A phenylalanine on one of the target's helices is the most distinctive residue of this site, the only aromatic side chain in a patch of aliphatic, polar and charged ones. The target is the quinol monooxygenase YgiN, from Pseudomonadota, and the binder is a 71-residue helical minibinder. Every structure and outcome here is computed, and none is measured.

Target: MNTSATERFVSLVGTYEIDPLDAAAFARIATASVDQIAGKPGCLYYSASQDLKQANVFHLTEGWATQEALDAHLSSPDFLTMLEQAFTLRIVRRDIYVSESAGRTLLG

Starting binder: MIEEEIEELREEKERVLGAMREIIKIISEMGKKNPEIRRALYAMLDKAFEIFQKLMRELDELEEEEEEEEE

Structure prediction before any mutation:
Amino acid sequence: MNTSATERFVSLVGTYEIDPLDAAAFARIATASVDQIAGKPGCLYYSASQDLKQANVFHLTEGWATQEALDAHLSSPDFLTMLEQAFTLRIVRRDIYVSESAGRTLLG
Amino acid sequence: MIEEEIEELREEKERVLGAMREIIKIISEMGKKNPEIRRALYAMLDKAFEIFQKLMRELDELEEEEEEEEE
């Protein structure tokens, strides 16, 4: 249960509800984002998921080693290109939370 | 007329999209160097995003009304 190697990091959780007409386009953008982002400096994890109960709802979970790493990502050309593509879609709801975490422990 | 309103909203939507793209370009150029400017630019972008989404909803509603009248 214990992982003494965990350190403070920045957690980001986003939930996006997309108009059903645009859900496939959003899924394509989110899929491409995983490939582009997971290797970035300071990225601890980056995952995009489709909600099991609402096919037009998507969840993004991200971990960044430092605020500086997250800030660099948010200013990067590849992220900003993805953001521009997504902004033209019909987005019903967008909830994005950023938190500072004291650490995490792998349980399984 | 509904047709004129639709055209006016389409033009406004395009202007807002253009503004969003310009804000994104500035974030790309300046965002890493100055966190306070980046936060302000993202705040502006969020507001433009809300306006853009509202315009899309208004257009969808008007275009649905026009389609119903043509039936």

That phenylalanine is target Phe87. The binder's first helix lies along target Ser75, Leu80, Glu84 and Phe87, while its second runs from target Asp71 and Leu74 past Phe87 to the loop at Thr88 to Ile91 and the strand residue Arg94. Residues numbered 71 or higher are the target's, and the rest are the binder's unless stated. Each mutant is built on the best design so far, the incumbent, and compared with it.

## Mutant 1

Together, p.Ser28Ala, p.Asp46Phe, p.Phe49Tyr and p.Met56Phe are predicted to weaken binding greatly. No reliable pose emerges, so only the old contacts can guide us. Phenylalanine cannot replace Asp46's salt bridge to target Arg94, and tyrosine adds a hydroxyl where Phe49 packs against target Phe87 and Ile91. Either could be costly.

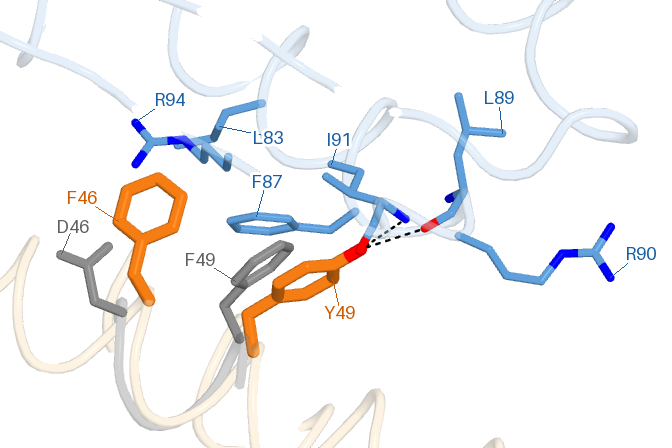
Replacements p.Phe49Tyr and p.Asp46Phe near target Phe87, Ile91 and Arg94, with old side chains gray, new ones orange and target residues blue. Throughout, dashed lines are the polar contacts of just the one model drawn; the text follows the consensus of the predictions, so the two can differ.

## Mutant 2

The p.Ile2Tyr, p.Ser28Ile, p.Tyr42Phe variant's predicted affinity rises above the incumbent's. In the first helix, Ser28 only grazes the target, whereas isoleucine packs against Pro77 and Leu80. In the second, Phe42 gives up tyrosine's hydrogen bond to the Leu74 backbone but touches both Leu74 and Leu80. Ile27 gains target Ser75, Lys32 loses its hydrogen bond there, and position 2 makes no lasting contact. Better nonpolar cover of Leu80 plausibly explains the gain. This becomes the incumbent.

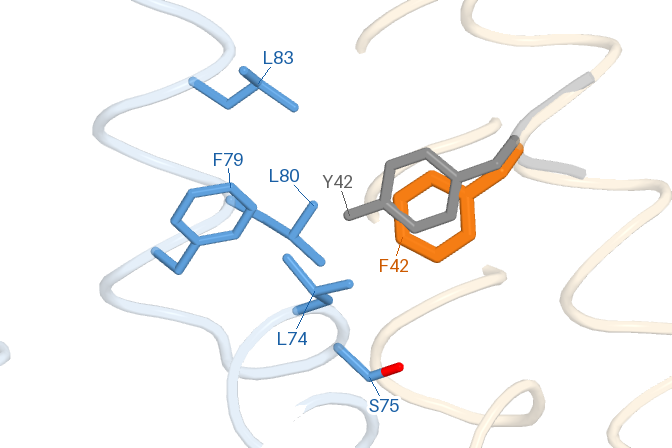
Replacement p.Tyr42Phe beside target Leu74 and Leu80.

## Mutant 3

The p.Met20Phe, p.Met56Ile variant is modelled as a much weaker binder than the incumbent. Phe20 adds target Leu83 to its Phe87 contact, but Ile56 leaves Thr88 and Arg90 and merely brushes Phe87. The binder shifts, taking Ile24 off target Glu84 and Ile27 off Ser75 and Leu80. That displacement may outweigh the local gain.

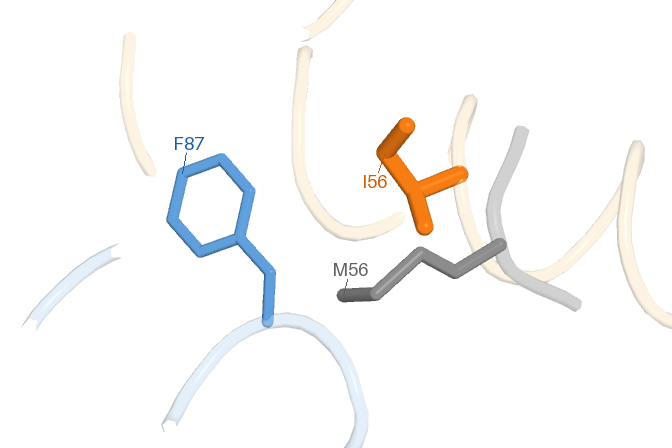
Replacement p.Met56Ile near target Phe87, with the old binder laid onto the new pose.

## Mutant 4

Combining p.Ile24Lys, p.Ile27Leu and p.Pro35Ser sharply weakens predicted binding. Lys24 keeps target Leu80 and forms a salt bridge with Glu84, Leu27 keeps Leu80 but loses Ser75, and position 35 stays clear of the target. These modest changes do not explain so large a fall.

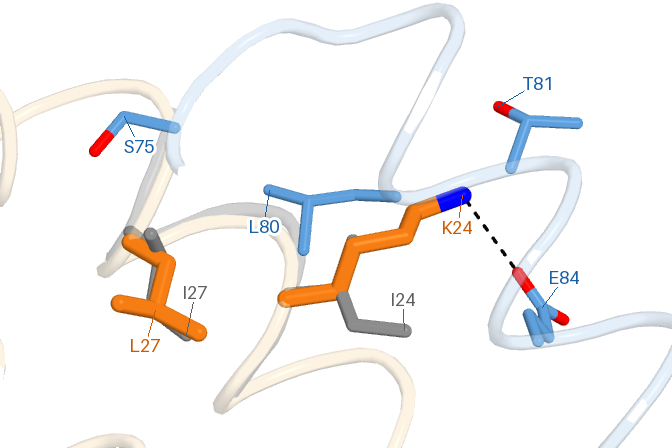
Replacements p.Ile24Lys and p.Ile27Leu with target Ser75, Leu80 and Glu84.

## Mutant 5

The p.Ile28Val, p.Arg38Pro, p.Asp46Ser variant's computed affinity sinks far below the incumbent's. The model finds no convincing placement. Valine shortens the side chain covering target Pro77 and Leu80, and the other replacements remove the charges paired with Asp71 and Arg94. Proline may also disturb the second helix.

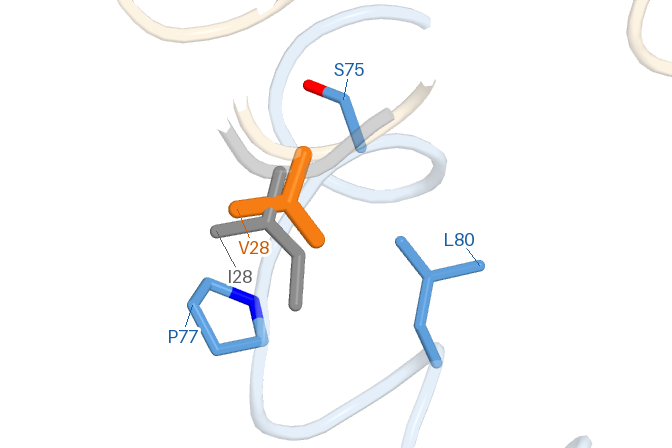
Replacement p.Ile28Val near target Pro77 and Leu80.

## Mutant 6

The p.Met20Phe, p.Ile27Leu, p.Phe49His variant is predicted to be a weaker binder than the incumbent. His49 retains phenylalanine's packing and adds hydrogen bonds to target Arg94 and the backbone of Phe87 and Leu89, while Phe20 reaches Leu83 and Arg94. However, the pose moves: Leu27 loses touch with the target, and Ile28 leaves Pro77. The new hydrogen bonds apparently do not repay the lost packing.

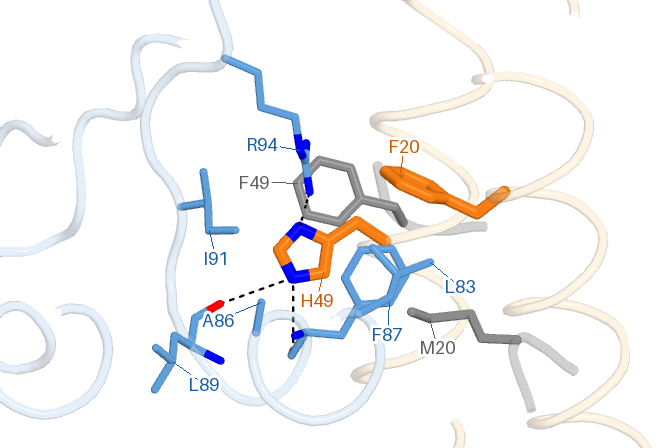
Replacements p.Phe49His and p.Met20Phe among target Leu83, Phe87, Leu89, Ile91 and Arg94.

## Mutant 7

The set p.Arg21Gln, p.Lys32Gln, p.Gln53Lys and p.Met56Gln is expected to weaken binding severely. The binder docks differently, with position 21 moving from target Glu84 to Leu74, Ser76, Phe79 and Leu80, and Gln32 meeting Val98. Lys53 loses glutamine's hydrogen bonds to the backbone of target Phe87, Leu89 and Ile91, and Gln56 leaves the loop. An amide both donates and accepts hydrogen bonds, which may be why glutamine at 53 suits this exposed backbone.

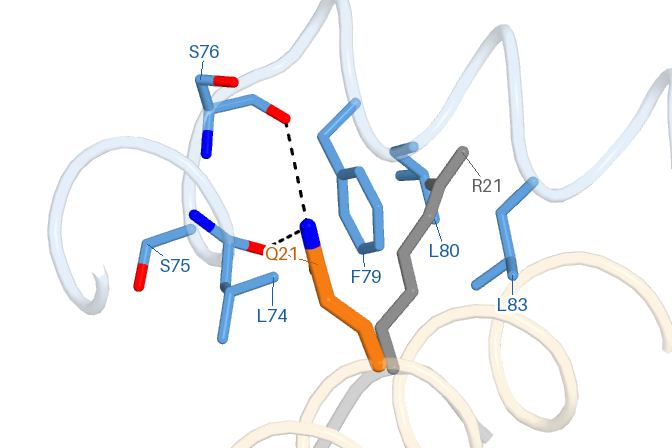
Replacement p.Arg21Gln near target Leu74, Ser76, Phe79 and Leu80, with the old binder laid onto the new pose.

## Mutant 8

The p.Ile28Leu, p.Arg38Lys, p.Gln53Asp, p.Met56Tyr variant's predicted affinity falls well below the incumbent's. There is no trustworthy pose to inspect. The first two replacements conserve chemistry while changing shape, but aspartate at 53 cannot donate hydrogen bonds to the target's backbone, and tyrosine adds bulk beside Thr88 and Arg90. Their separate effects are unknown.

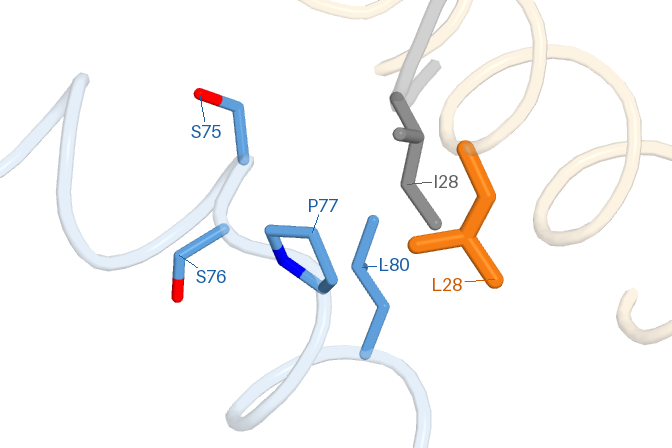
Replacement p.Ile28Leu near target Pro77 and Leu80.

## Mutant 9

The p.Ile26Ala, p.Phe42Tyr, p.Met56Leu variant is about level with the incumbent in modelled binding. Tyr42 regains its hydrogen bond to target Leu74 and loses Leu80, Leu56 keeps only Arg90, and position 26 stays out of contact. Ile27 leaves Ser75, and Asp60 approaches the like-charged target Asp19. Either ring seems acceptable at 42, hinting that Ile28 matters more to the gain in mutant 2. The incumbent stays.

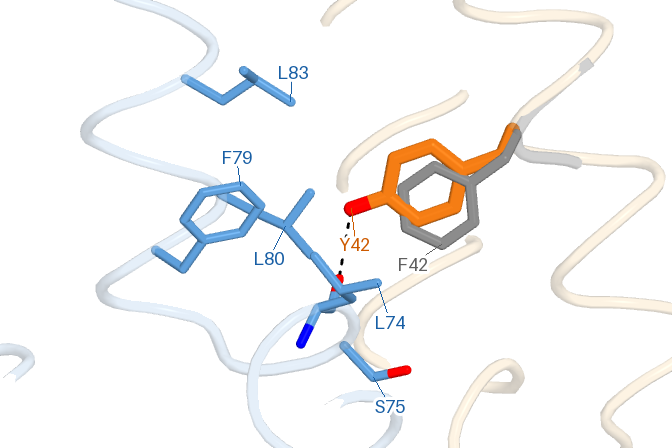
Replacement p.Phe42Tyr beside target Leu74 and Leu80.

## Mutant 10

Pairing p.Phe42Leu with p.Asp60Asn greatly weakens computed binding. No dependable complex forms in the model. Leucine offers less surface than a ring to target Leu74 and Leu80, and neutral asparagine cannot sustain the salt bridge to Arg90. Either or both could be responsible.

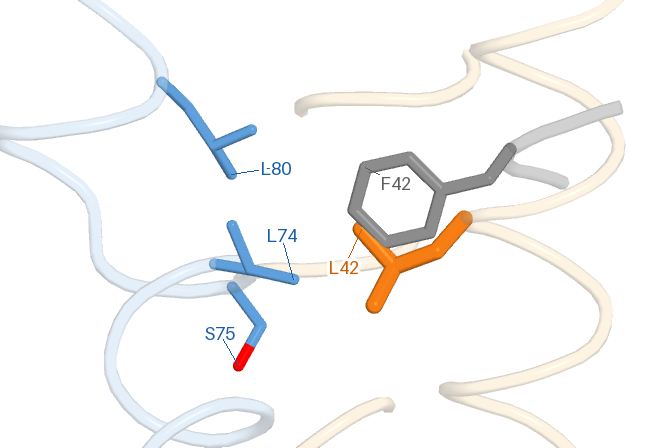
Replacement p.Phe42Leu near target Leu74 and Leu80.

## Mutant 11

The p.Ile24Val, p.Ile28Val, p.Asp60Glu variant's expected affinity drops far beneath the incumbent's. The binder's placement is again uncertain. Each valine removes a carbon from a side chain resting on target Leu80, while glutamate moves the charge that pairs with Arg90. Conservative replacements may add up badly where the fit is close.

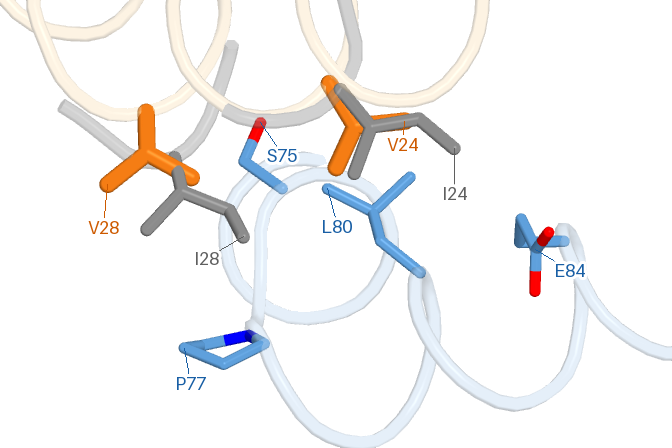
Replacements p.Ile28Val and p.Ile24Val near target Pro77, Leu80 and Glu84, with the variant laid onto the earlier design's pose.

## Mutant 12

The p.Arg21Ser, p.Arg38Phe variant is essentially no different from the incumbent in predicted binding. Ser21 swaps the salt bridge to target Glu84 for a hydrogen bond. Phe38 gives up Asp71 and packs against Leu74 and Ser75, while Phe42 loses Leu80. These arginines thus seem dispensable when other contacts take their place. Neither replacement is kept.

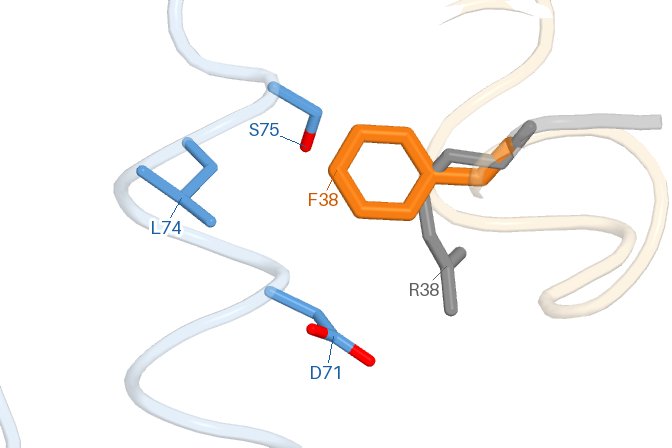
Replacement p.Arg38Phe with target Asp71, Leu74 and Ser75.

## Mutant 13

Together, p.Met20Phe and p.Ile24Lys improve predicted binding. Where methionine touches only target Phe87, the ring of Phe20 spans Leu83, Glu84 and Phe87, although Leu45 loses Phe87. Lys24 suits a boundary between nonpolar and charged surface: its hydrocarbon stem can lie on Leu80 while its tip pairs with Glu84. Both replacements appear earlier in losing mutants, so their value seems to depend on their company. This is the new incumbent.

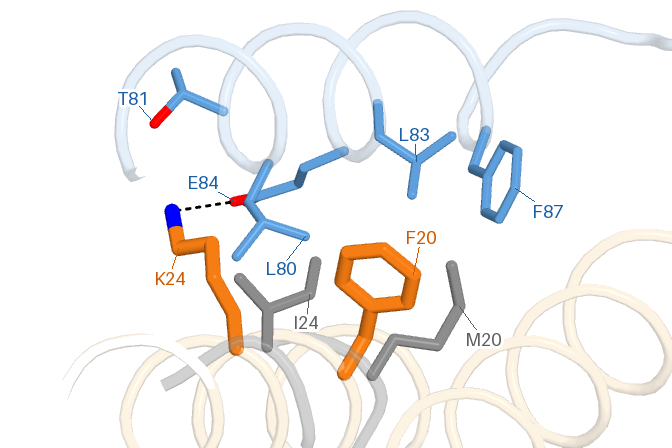
Replacements p.Ile24Lys and p.Met20Phe with target Leu80, Leu83, Glu84 and Phe87.

## Mutant 14

The p.Leu17His, p.Asp46Tyr, p.Met56Leu variant's modelled affinity sinks far below the incumbent's. It yields no credible pose. Leu17 only skims target Glu84 and Thr88, and leucine at 56 is tolerated in mutant 9. Suspicion therefore falls on losing Asp46's salt bridge to Arg94, though histidine is not cleared.

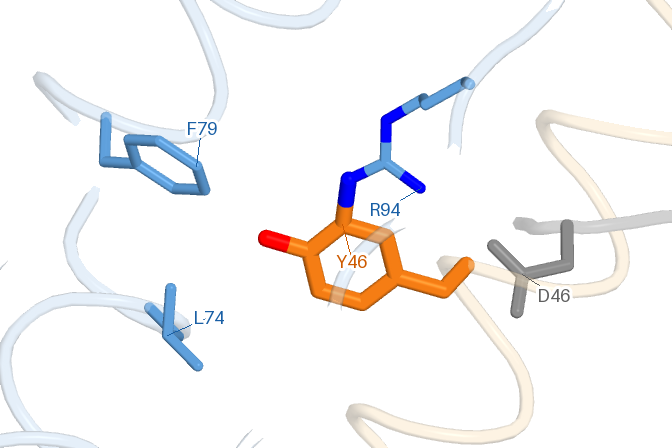
Replacement p.Asp46Tyr near target Leu74, Phe79 and Arg94.

## Mutant 15

The p.Ile26Leu, p.Lys32Ala, p.Phe52Met, p.Met56Ile variant is predicted to be a stronger binder than the incumbent. Flexible Met52 reaches target Phe87 as well as Thr88, while Ile56 keeps Thr88 and releases Leu89 and Arg90. Val16 now meets Phe87, and Lys24 hydrogen-bonds to Thr81. Positions 26 and 32 make no lasting contact. Fuller enclosure of Phe87 may explain the gain, and Ile56 fares better in this setting than in mutant 3. All four replacements carry forward.

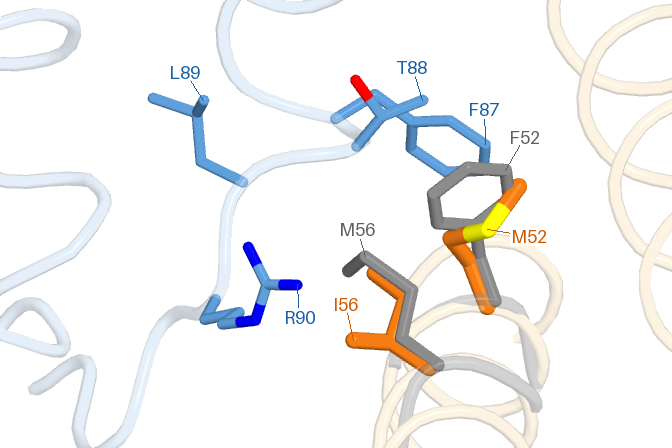
Replacements p.Met56Ile and p.Phe52Met beside target Phe87, Thr88, Leu89 and Arg90.

## Mutant 16

Combining p.Arg21Pro, p.Ile28Phe and p.Arg38Glu is computed to weaken binding greatly. Pro21 loses the salt bridge to target Glu84 and may distort the first helix, whose Val16 and Leu17 leave Phe87 as Phe20 leaves Leu83. Phe28 keeps Pro77 but not Leu80. Glu38 hydrogen-bonds to Ser75, yet sets a negative charge beside Asp71, probably a repulsive arrangement.

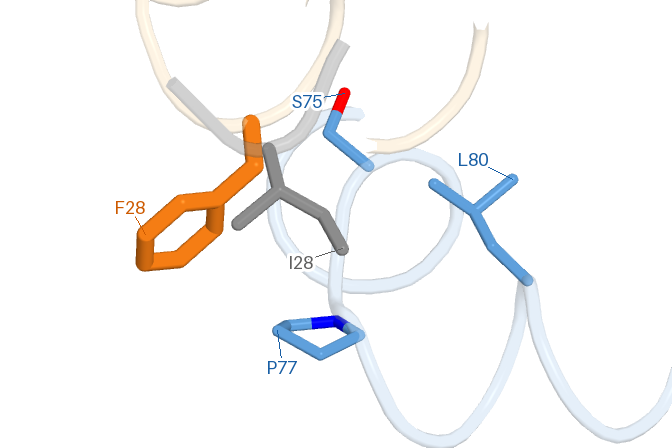
Replacement p.Ile28Phe with target Pro77 and Leu80.

## Mutant 17

The p.Val16Tyr, p.Ile27Pro, p.Ala48Glu, p.Met52Leu variant's predicted affinity falls far below the incumbent's. Tyr16 and Glu48 lose their predecessors' contacts with target Phe87, and Leu52 keeps Phe87 but drops Thr88. Pro27 leaves Ser75 and Leu80, while Leu17 comes off Phe87 and Ile28 off Leu80. Bulk, charge and a helix breaker together seem to loosen both nonpolar patches.

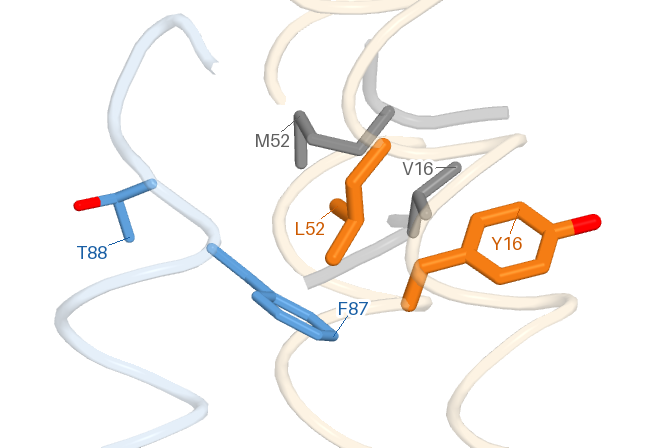
Replacements p.Met52Leu and p.Val16Tyr near target Phe87 and Thr88.

## What the target wants

The best design is mutant 15, which includes the replacements of mutants 2 and 13. It is predicted to bind far better than the start, with a confidently modelled interface.

Final binder: MYEEEIEELREEKERVLGAFREIKKLIIEMGAKNPEIRRALFAMLDKAFEIMQKLIRELDELEEEEEEEEE

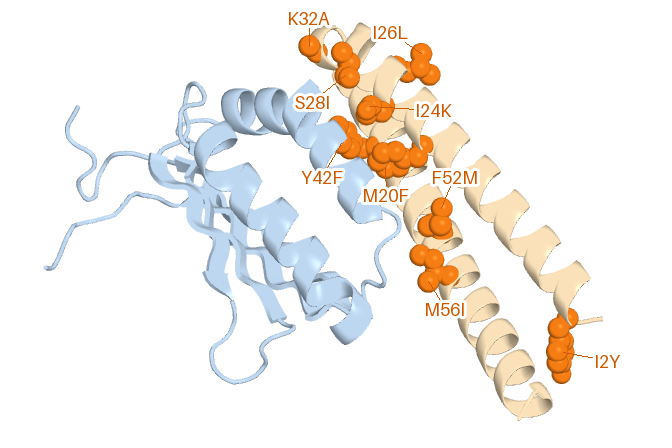
The final complex, with the target pale blue, the binder pale orange and side chains that differ from the start as orange spheres.

The predictions favor nonpolar cover for two target patches. Phe87 is surrounded by binder Val16, Leu17, Phe20, Ala48, Phe49 and Met52, with Ile56 on neighboring Thr88. The patch around Leu74, Pro77 and Leu80 takes isoleucines at 27 and 28 and an aromatic ring at 42, either phenylalanine or tyrosine.

Around these patches, the models favor complementary polar groups: Lys24 for target Glu84 and Thr81, Asp46 for Arg94, Asp60 for Arg90, and Gln53 for the backbone of Leu89 and Ile91. Arg21 and Arg38 pair with Glu84 and Asp71, but can give way jointly to serine and phenylalanine.

The predictions discourage prolines within the contacting helices, negative charge near target Asp71 or Phe87, substitutes for Ile27 or Ile28, and changes to Asp46, Gln53 or Asp60. Because replacements always arrive in groups, these preferences remain inferences, and a side chain that fares poorly in one combination may be favored in another.